Mutations in an antibody Fv modeled against a Micromonospora acyl carrier protein

A helical tryptophan, flanked in sequence by an arginine and an asparagine, marked the site on the target, an acyl carrier protein from an unclassified Micromonospora. The binder was an antibody Fv. All structures were computed, and every binding effect below is a prediction drawn from them, not a measurement.

Target sequence: MRMTITEEVQQQIAAVCEVGLEEIDLAARLSDLPHMDSLRFVELVAWARDRWQIDLRWNTLLDVQTGHAFVDLIEAARGRDLPEQRPHPSPDLRPGL

Starting Fv: VH: QVQLQESGAEVMKPGASVKISCKATGYSLTDVVIEWMKQRPGGGLEYIGEIYQLYPSIYYNEKFKGKATFTADTSSNTAYMQLSSLTSEDSAVYYCARYDRSGSYWGQGTTLTVSS VL: DIELTQSPATLSVTPGDSVSLSCRASQSIRNFLHWYQQKSHEPPRLLIKYVTQSLSGIPSRFSGSGSGTDFTLSINSVETEDFGMYFCGQVYGSTYTFGGGTKLEIK

In silico complex, binder last:
């Protein structure tokens, strides 16, 4: 089963902040989330760079205020005209119906 | 109020190197992204790259790799850009700018003239 | 690299006129476009981030619109202090780029 970028980001924010998934509102300010701080944000960025093999620059990262804005930045980075493909090295697997 | 002060104008010969300074006052250099820009006569702007000292990250525009080198000295709260192997194509005004959530704030510019 | 094409190259206007400055990208940059003002003998000044987000202290007569490839900076009732150069800049690509600029000058 393949999760959306939004779902993966929400799960990772919950993991980084050490709270339940239900406590993460992607529309809320990141600074207002439980336990969120600059170090945890740096860890989130490092995770996203590695997960999707994307170039996230601090110039634009400093403007991210919400989880939705972070997802938007990831989607933009994956849509860029880069020579390599996005970091999904294995074929999609569909769940049985 | 001036928040970034660049070094003064430079006149250089081809083949030389120059180091432009960008001193921050009123805040720590490690709290901001420092961007470097080139503006040639006629007004064209080019992004050279950026340095973020706290989460150490340096990015160079491919066009300027090997030409520009960024460093920073936190003890003097100053960022530097060195330009090597100067040619007449390097004659321009060079800006440093700080970027943070409130906006982008530019130094006054350093005019570089490369002539024989 | 993503090209930004600004038009017109020059706008000659009388104070009180309303004007629109165009910036066109060679590919979609979504909303990752900024507008800058540069007055004679000064560094550029960031006016608007992400198409529509005016910075603190920017007069309300400045507004931005557009998305994708076509963007507009509007100045409602130009004042004498507004004359100068206007640049668009994109932060979508790996290499940030600027338009060639539009000169706003007194008629």
């Amino acid at each position: 089963m393949r999760m959306t970028i939004t779902e993966e980001v929400q799960q990772q924010i919950a993991a980084v902040c050490e709270v339940g998934l239900e406590e993460i509102d992607l529309a809320a300010r990141l600074s207002d989330l439980p336990h969120m701080d600059s170090l945890r944000f740096v860890e989130l960025v490092a995770w996203a760079r590695d997960r999707w093999q994307i170039d996230l620059r601090w110039n634009t990262l400093l403007d991210v205020q919400t989880g939705h804005a972070f997802v938007d930045l990831i989607e933009a980075a994956r849509g860029r005209d880069l020579p390599e493909q996005r970091p999904h090295p294995s074929p999609d697997l569909r769940p049985g119906l | 109020q001036v928040q970034l002060q660049e070094s003064g104008a430079e006149v250089m010969k081809p083949g030389a190197s120059v180091k432009i300074s960008c001193k921050a006052t009123g805040y720590s250099l490690t709290d901001v992204v420092i961007e470097w820009m080139k503006q040639r006569p006629g007004g064209g702007l080019e992004y050279i790259g950026e340095i973020y000292q706290l989460y150490p990250s340096i990015y160079y525009n491919e066009k300027f790799k090997g030409k520009a080198t960024f460093t920073a000295d936190t003890s003097s709260n100053t960022a530097y850009m060195q330009l090597s192997s100067l040619t007449s194509e390097d004659s321009a005004v060079y800006y440093c700018a700080r970027y943070d959530r409130s906006g982008s704030y530019w130094g006054q510019g350093t005019t570089l003239t490369v002539s024989s | 690299d993503i090209e930004l094409t600004q038009s017109p190259a020059t706008l000659s206007v009388t104070p009180g006129d309303s004007v629109s400055l165009s910036c066109r990208a060679s590919q979609s940059i979504r909303n990752f476009l900024h507008w800058y003002q540069q007055k004679s003998h000064e560094p550029p000044r960031l006016l608007i981030k992400y198409v529509t987000q005016s910075l603190s202290g920017i007069p309300s007569r400045f507004s931005g619109s557009g998305s994708g490839t076509d963007f507009t900076l509007s100045i409602n009732s130009v004042e004498t202090e507004d004359f100068g150069m206007y640049f668009c800049g994109q932060v979508y690509g790996s290499t940030y780029t600027f338009g060639g600029g539009t000169k706003l000058e007194i008629k």

Residues are numbered sequentially along each chain, and binder residues are labeled heavy or light. At the start, the heavy chain covered target W58, while the light chain reached target D63 and the helix bearing D72 and A76. Both chains met target R57 and N59. Each round mutated the best design so far, called the parent.

In round 1, heavy Y55->R/Y59->K was predicted to lower affinity sharply. In the parent's CDR-H2, heavy Y55 lay against target V42 and W58, and heavy Y59 against target R57. The variant could not be placed reliably, so its contacts were unknown. Flexible cations plausibly made poor substitutes for rings beside a hydrophobic patch and an arginine.

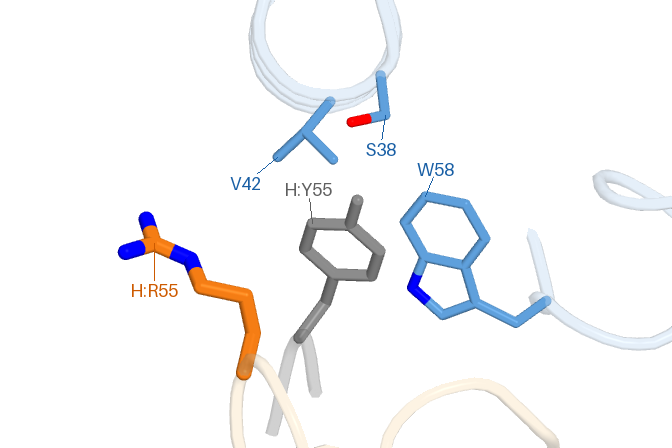
Heavy Y55->R laid onto the earlier pose near target S38, V42 and W58, with the old side chain gray, the new one orange and target residues blue. These views use one predicted model apiece and draw its polar contacts as dashes; only those that persist from model to model count as bonds in the text.

Next to the parent, the round 2 variant, heavy Y52->S/light Y96->E, was predicted to bind far worse. Heavy Y52 in CDR-H2 had rested on target W58, and light Y96 in CDR-L3 on target R57 and N59. No dependable binding mode emerged, and the cost could not be divided between the two lost rings.

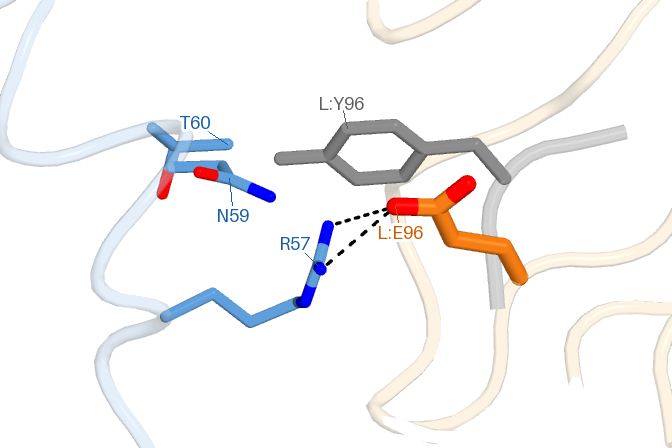
Light Y96->E with target R57, N59 and T60.

In round 3, heavy D100->Y/light Y92->G shifted predicted binding favorably, and the variant became the parent. Heavy D100 in CDR-H3 had only grazed target L62 and D63, and the tyrosine made no lasting contact. Light Y92 had leaned on target A76 and R80, hydrogen bonding to R80 through its backbone; the glycine instead formed a backbone-to-backbone bond with target A77. The pose moved, bringing heavy Y52 onto target L62 and separating heavy Y99 from target D63. Glycine may have let CDR-L3 settle against the helix, although neither mutation was tested alone.

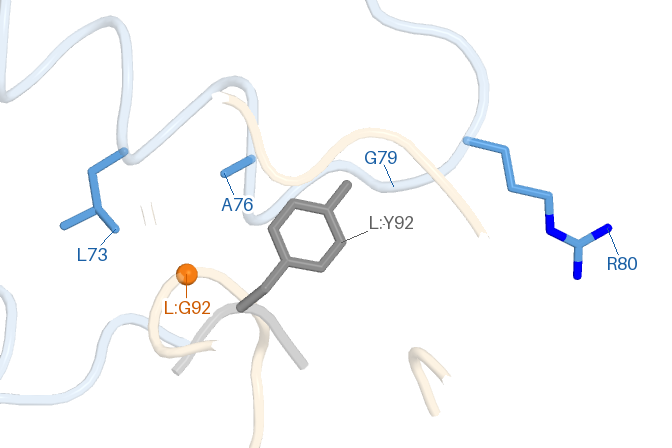
Light Y92->G with target L73, A76, G79 and R80.

With light I29->L/Y96->R in round 4, modeled affinity fell. Light residue 29 in CDR-L1 only brushed target A76 in either form. Light Y96 had contacted target R57 and N59 and, in this parent, hydrogen bonded to target T60, whereas the arginine scarcely reached N59. Those losses, with a positive charge near R57, probably outweighed a new bond between heavy E50 and target N59.

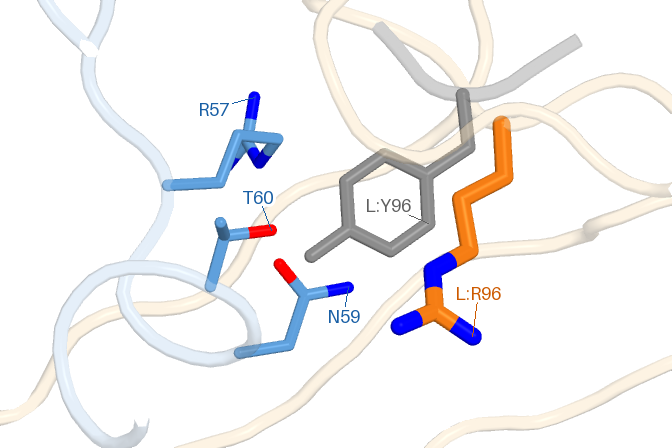
Light Y96->R with target R57, N59 and T60.

Compared with the parent, light K49->H/V91->Q in round 5 gave far worse predicted binding. Light K49, a framework residue, had formed a salt bridge with target D63, and the backbone of light V91 had bonded to target T60. The resulting complex was too uncertain to interpret. A shorter, mostly neutral histidine would struggle to keep that bridge, and glutamine may have crowded CDR-L3.

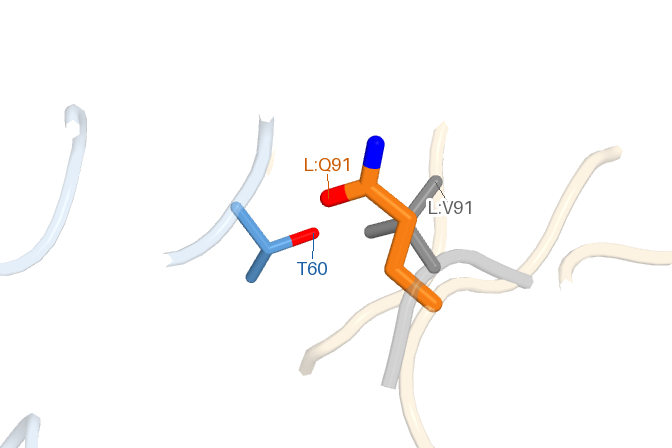
Light V91->Q laid onto the earlier pose beside target T60.

In round 6, heavy Y99->F/light G92->M left computed binding about where it was, and the parent was kept. Heavy F99 touched target N59 as the tyrosine had, suggesting that the hydroxyl was dispensable here. Light M92 lost the backbone bond to target A77 and only skimmed target D55, L56 and A76. In the shifted pose, light R30 lost its salt bridge to target D72, perhaps offset by new packing of heavy Y47 on target R57 and heavy Y52 on target V42.

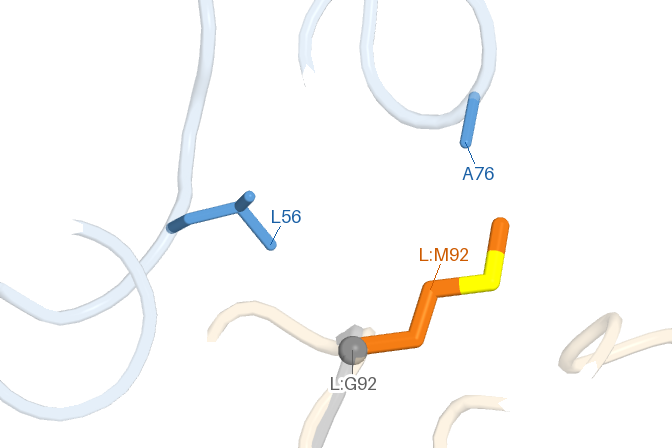
Light G92->M near target L56 and A76, with the old binder laid onto the new pose.

When the binder carried light R30->Y/Y96->S in round 7, its predicted affinity rose, and both mutations were carried forward. Light Y30 in CDR-L1 lay along target D72, E75 and A76 as the arginine had, but without the salt bridge. Light S96 gave up the ring's packing and the bonds to target T60, and hydrogen bonded to target R57 instead. The pose shifted, heavy Y47 packed against and bonded to R57, and light K49 lost its bridge to target D63. The small serine may have made room for R57 between the chains, though its share of the gain was not isolated.

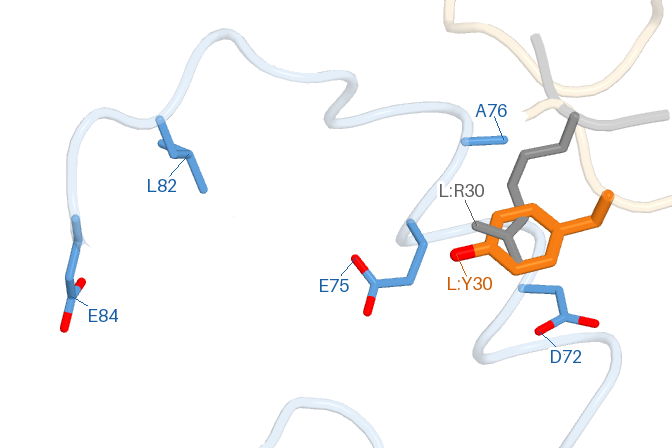
Light R30->Y with target D72, E75, A76, L82 and E84.

Against this new parent, the round 8 variant, light Y50->I/Q53->M in CDR-L2, was predicted to bind much more weakly. Light Y50 had both touched and hydrogen bonded to target D63, while isoleucine kept only the touch. Light residue 53 had no persistent contact in either form. Leaving a carboxylate against a nonpolar side chain was the likelier cost, even though light K49 regained its salt bridge.

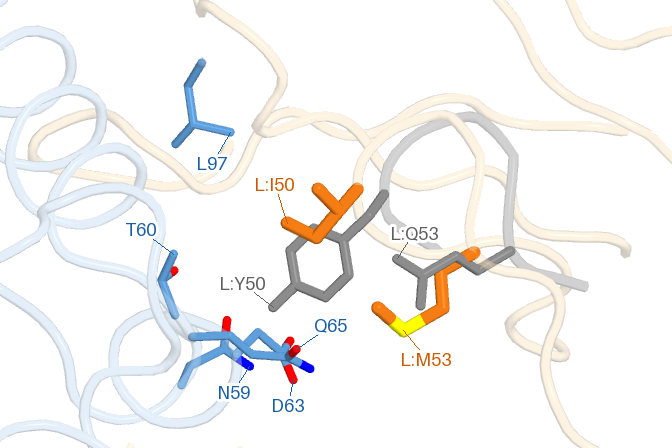
Light Y50->I/Q53->M with target N59, T60, D63, Q65 and L97.

Placed in the parent in round 9, light Y50->H/S94->K moved predicted binding strongly in the unfavorable direction. Besides the bond from light Y50 to target D63, the mutations put at risk those from light S94 to target R57 and the backbone of A77. The variant had no trustworthy placement. Histidine may have been too short to reach D63, and lysine too long and too positive beside R57.

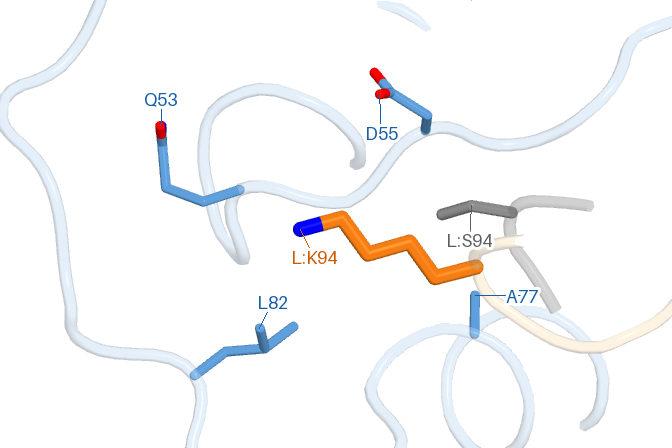
Light S94->K with target Q53, D55, A77 and L82.

With heavy E50->Q/light G92->W in round 10, modeled affinity dropped steeply. Heavy Q50 in CDR-H2 still hydrogen bonded to target W58 and N59, but lacked the glutamate's charge and its packing against target R57 and N59. Light W92 spread over target L56, L73, A76 and A77 and lost the backbone bond to A77. The pose changed, and heavy Y47 lost its bond to R57. The added hydrophobic contact apparently did not repay the disturbance around that arginine, whichever mutation caused it.

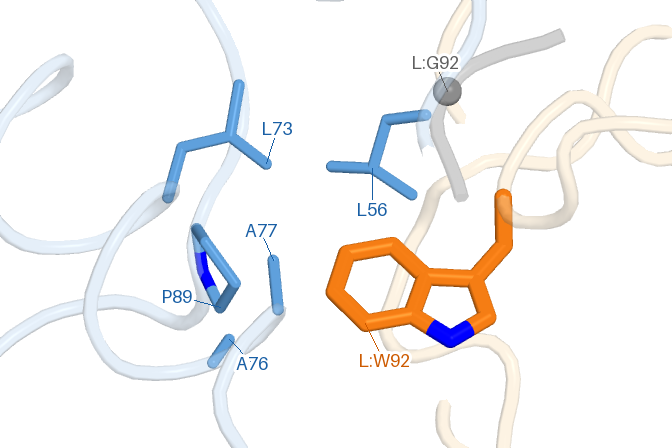
Light G92->W with target L56, L73, A76, A77 and P89.

Relative to the parent, light Y30->R/S96->L in round 11 bound far worse in the model. The restored light R30 formed salt bridges with target D72 and E75 but no longer covered A76. Light L96 touched target R57 without hydrogen bonding to it, and heavy Y47 lost hold of R57 as well. The salt bridges evidently could not compensate, which again pointed to the surroundings of R57 as important.

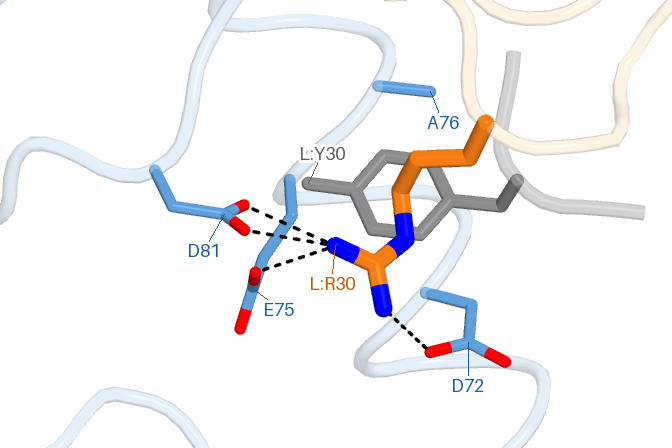
Light Y30->R with target D72, E75, A76 and D81.

In round 12, heavy Y52->E/S57->T caused a large decline in predicted binding. Heavy Y52 had spanned target W58 and L62, whereas glutamate reached only W58. Heavy residue 57, also in CDR-H2, stayed marginal to W58 as either serine or threonine. Together with round 2, this suggested that the hydrophobic patch preferred a ring at heavy 52 to a polar side chain.

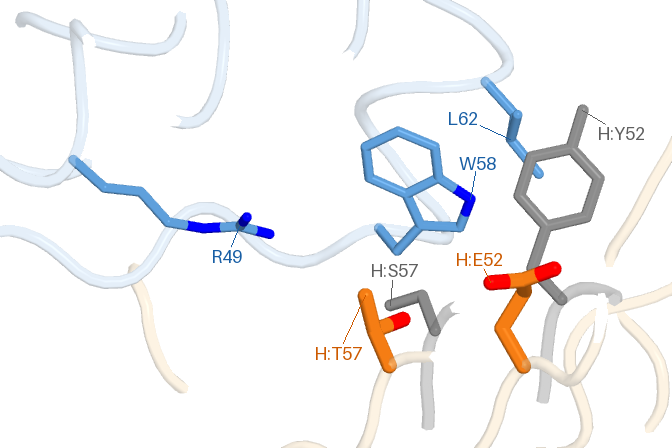
Heavy Y52->E/S57->T with target R49, W58 and L62.

Light Q53->T/T95->S, introduced in round 13, lowered the expected affinity. Light residue 53 stayed clear of the target, and light 95 lost only a glancing contact with target R57, so direct contacts explained little. However, the backbones of light V91 and G93 lost their bonds to R57, hinting that the branched threonine at light 95 had helped to shape CDR-L3.

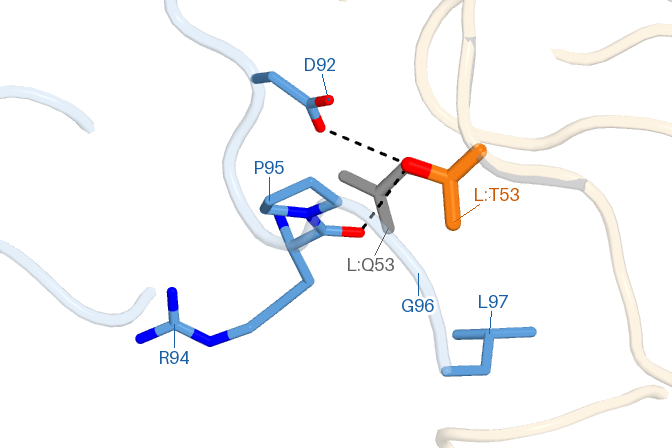
Light Q53->T near target D92, R94, P95, G96 and L97, with the old binder laid onto the new pose.

Beside the parent, the round 14 variant, light Y50->R/T95->D, had far poorer predicted binding. Despite its complementary charge, light R50 only lay against target D63, without the tyrosine's hydrogen bond. Light D95 made no stable contact, the pose shifted, and light V91 lost its backbone bond to target R57. Opposite charge alone seemed unable to replace a well-placed hydroxyl, although the aspartate may have shared the blame.

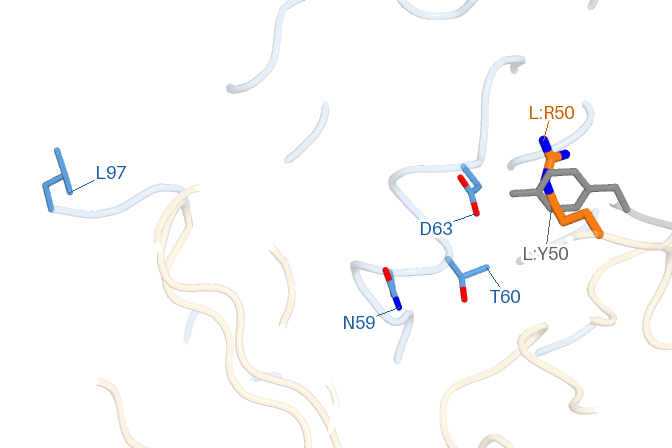
Light Y50->R with target N59, T60, D63 and L97.

In round 15, light G93->S/T95->S shifted computed binding unfavorably. The backbone of light G93 had bonded to target R57, while serine only grazed target D55, R57, A76 and A77. Light S95 again sat out of contact, and heavy Y59 came away from R57. The loop may have needed a backbone shape that glycine adopts more easily, but T95->S was also present in round 13 and could have accounted for the decline.

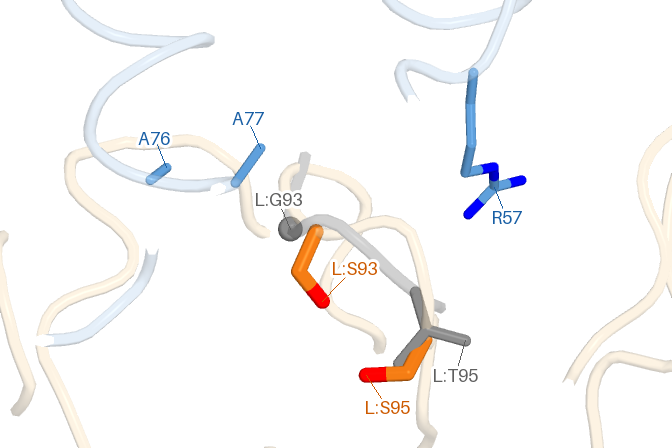
Light G93->S/T95->S with target R57, A76 and A77.

The best design overall was therefore that of round 7, carrying heavy D100->Y and light R30->Y/Y92->G/Y96->S. It was predicted to bind far better than the starting Fv, and its interface was modeled with confidence.

Final Fv: VH: QVQLQESGAEVMKPGASVKISCKATGYSLTDVVIEWMKQRPGGGLEYIGEIYQLYPSIYYNEKFKGKATFTADTSSNTAYMQLSSLTSEDSAVYYCARYYRSGSYWGQGTTLTVSS VL: DIELTQSPATLSVTPGDSVSLSCRASQSIYNFLHWYQQKSHEPPRLLIKYVTQSLSGIPSRFSGSGSGTDFTLSINSVETEDFGMYFCGQVGGSTSTFGGGTKLEIK

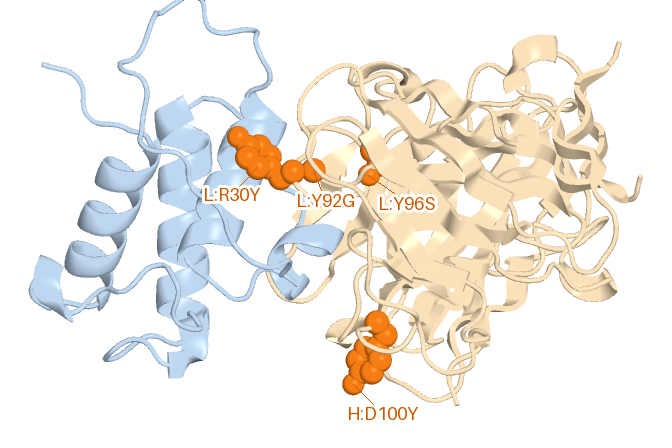
The whole final complex, with the target pale blue, the binder pale orange and side chains that differ from the start shown as orange spheres.

Because mutations came in pairs, preferences at single positions remained inferences. The predictions favored enclosing target R57 with tyrosines at heavy 47 and 59, glutamate at heavy 50, a small hydrogen-bonding serine at light 96, and the backbone of light V91, G93 and S94. Heavy E35 and E50 supplied polar partners for target N59. Aromatic rings at heavy 52 and 55 suited the patch formed by target V42, W58 and L62. Target D63 was best met by the hydroxyl of light Y50, and the helix from D72 to A77 by light Y30 and F32, with glycine at light 92 allowing a backbone bond.

The predictions disfavored charged or small polar replacements for the CDR-H2 tyrosines, new cations near target R57, and every substitution tried at light 50 or 95. At light 92, methionine was tolerated in an earlier parent, but the tryptophan variant fared badly. Overall, the models favored aromatic cover and an intact hydrogen-bond network around target R57 over additional salt bridges.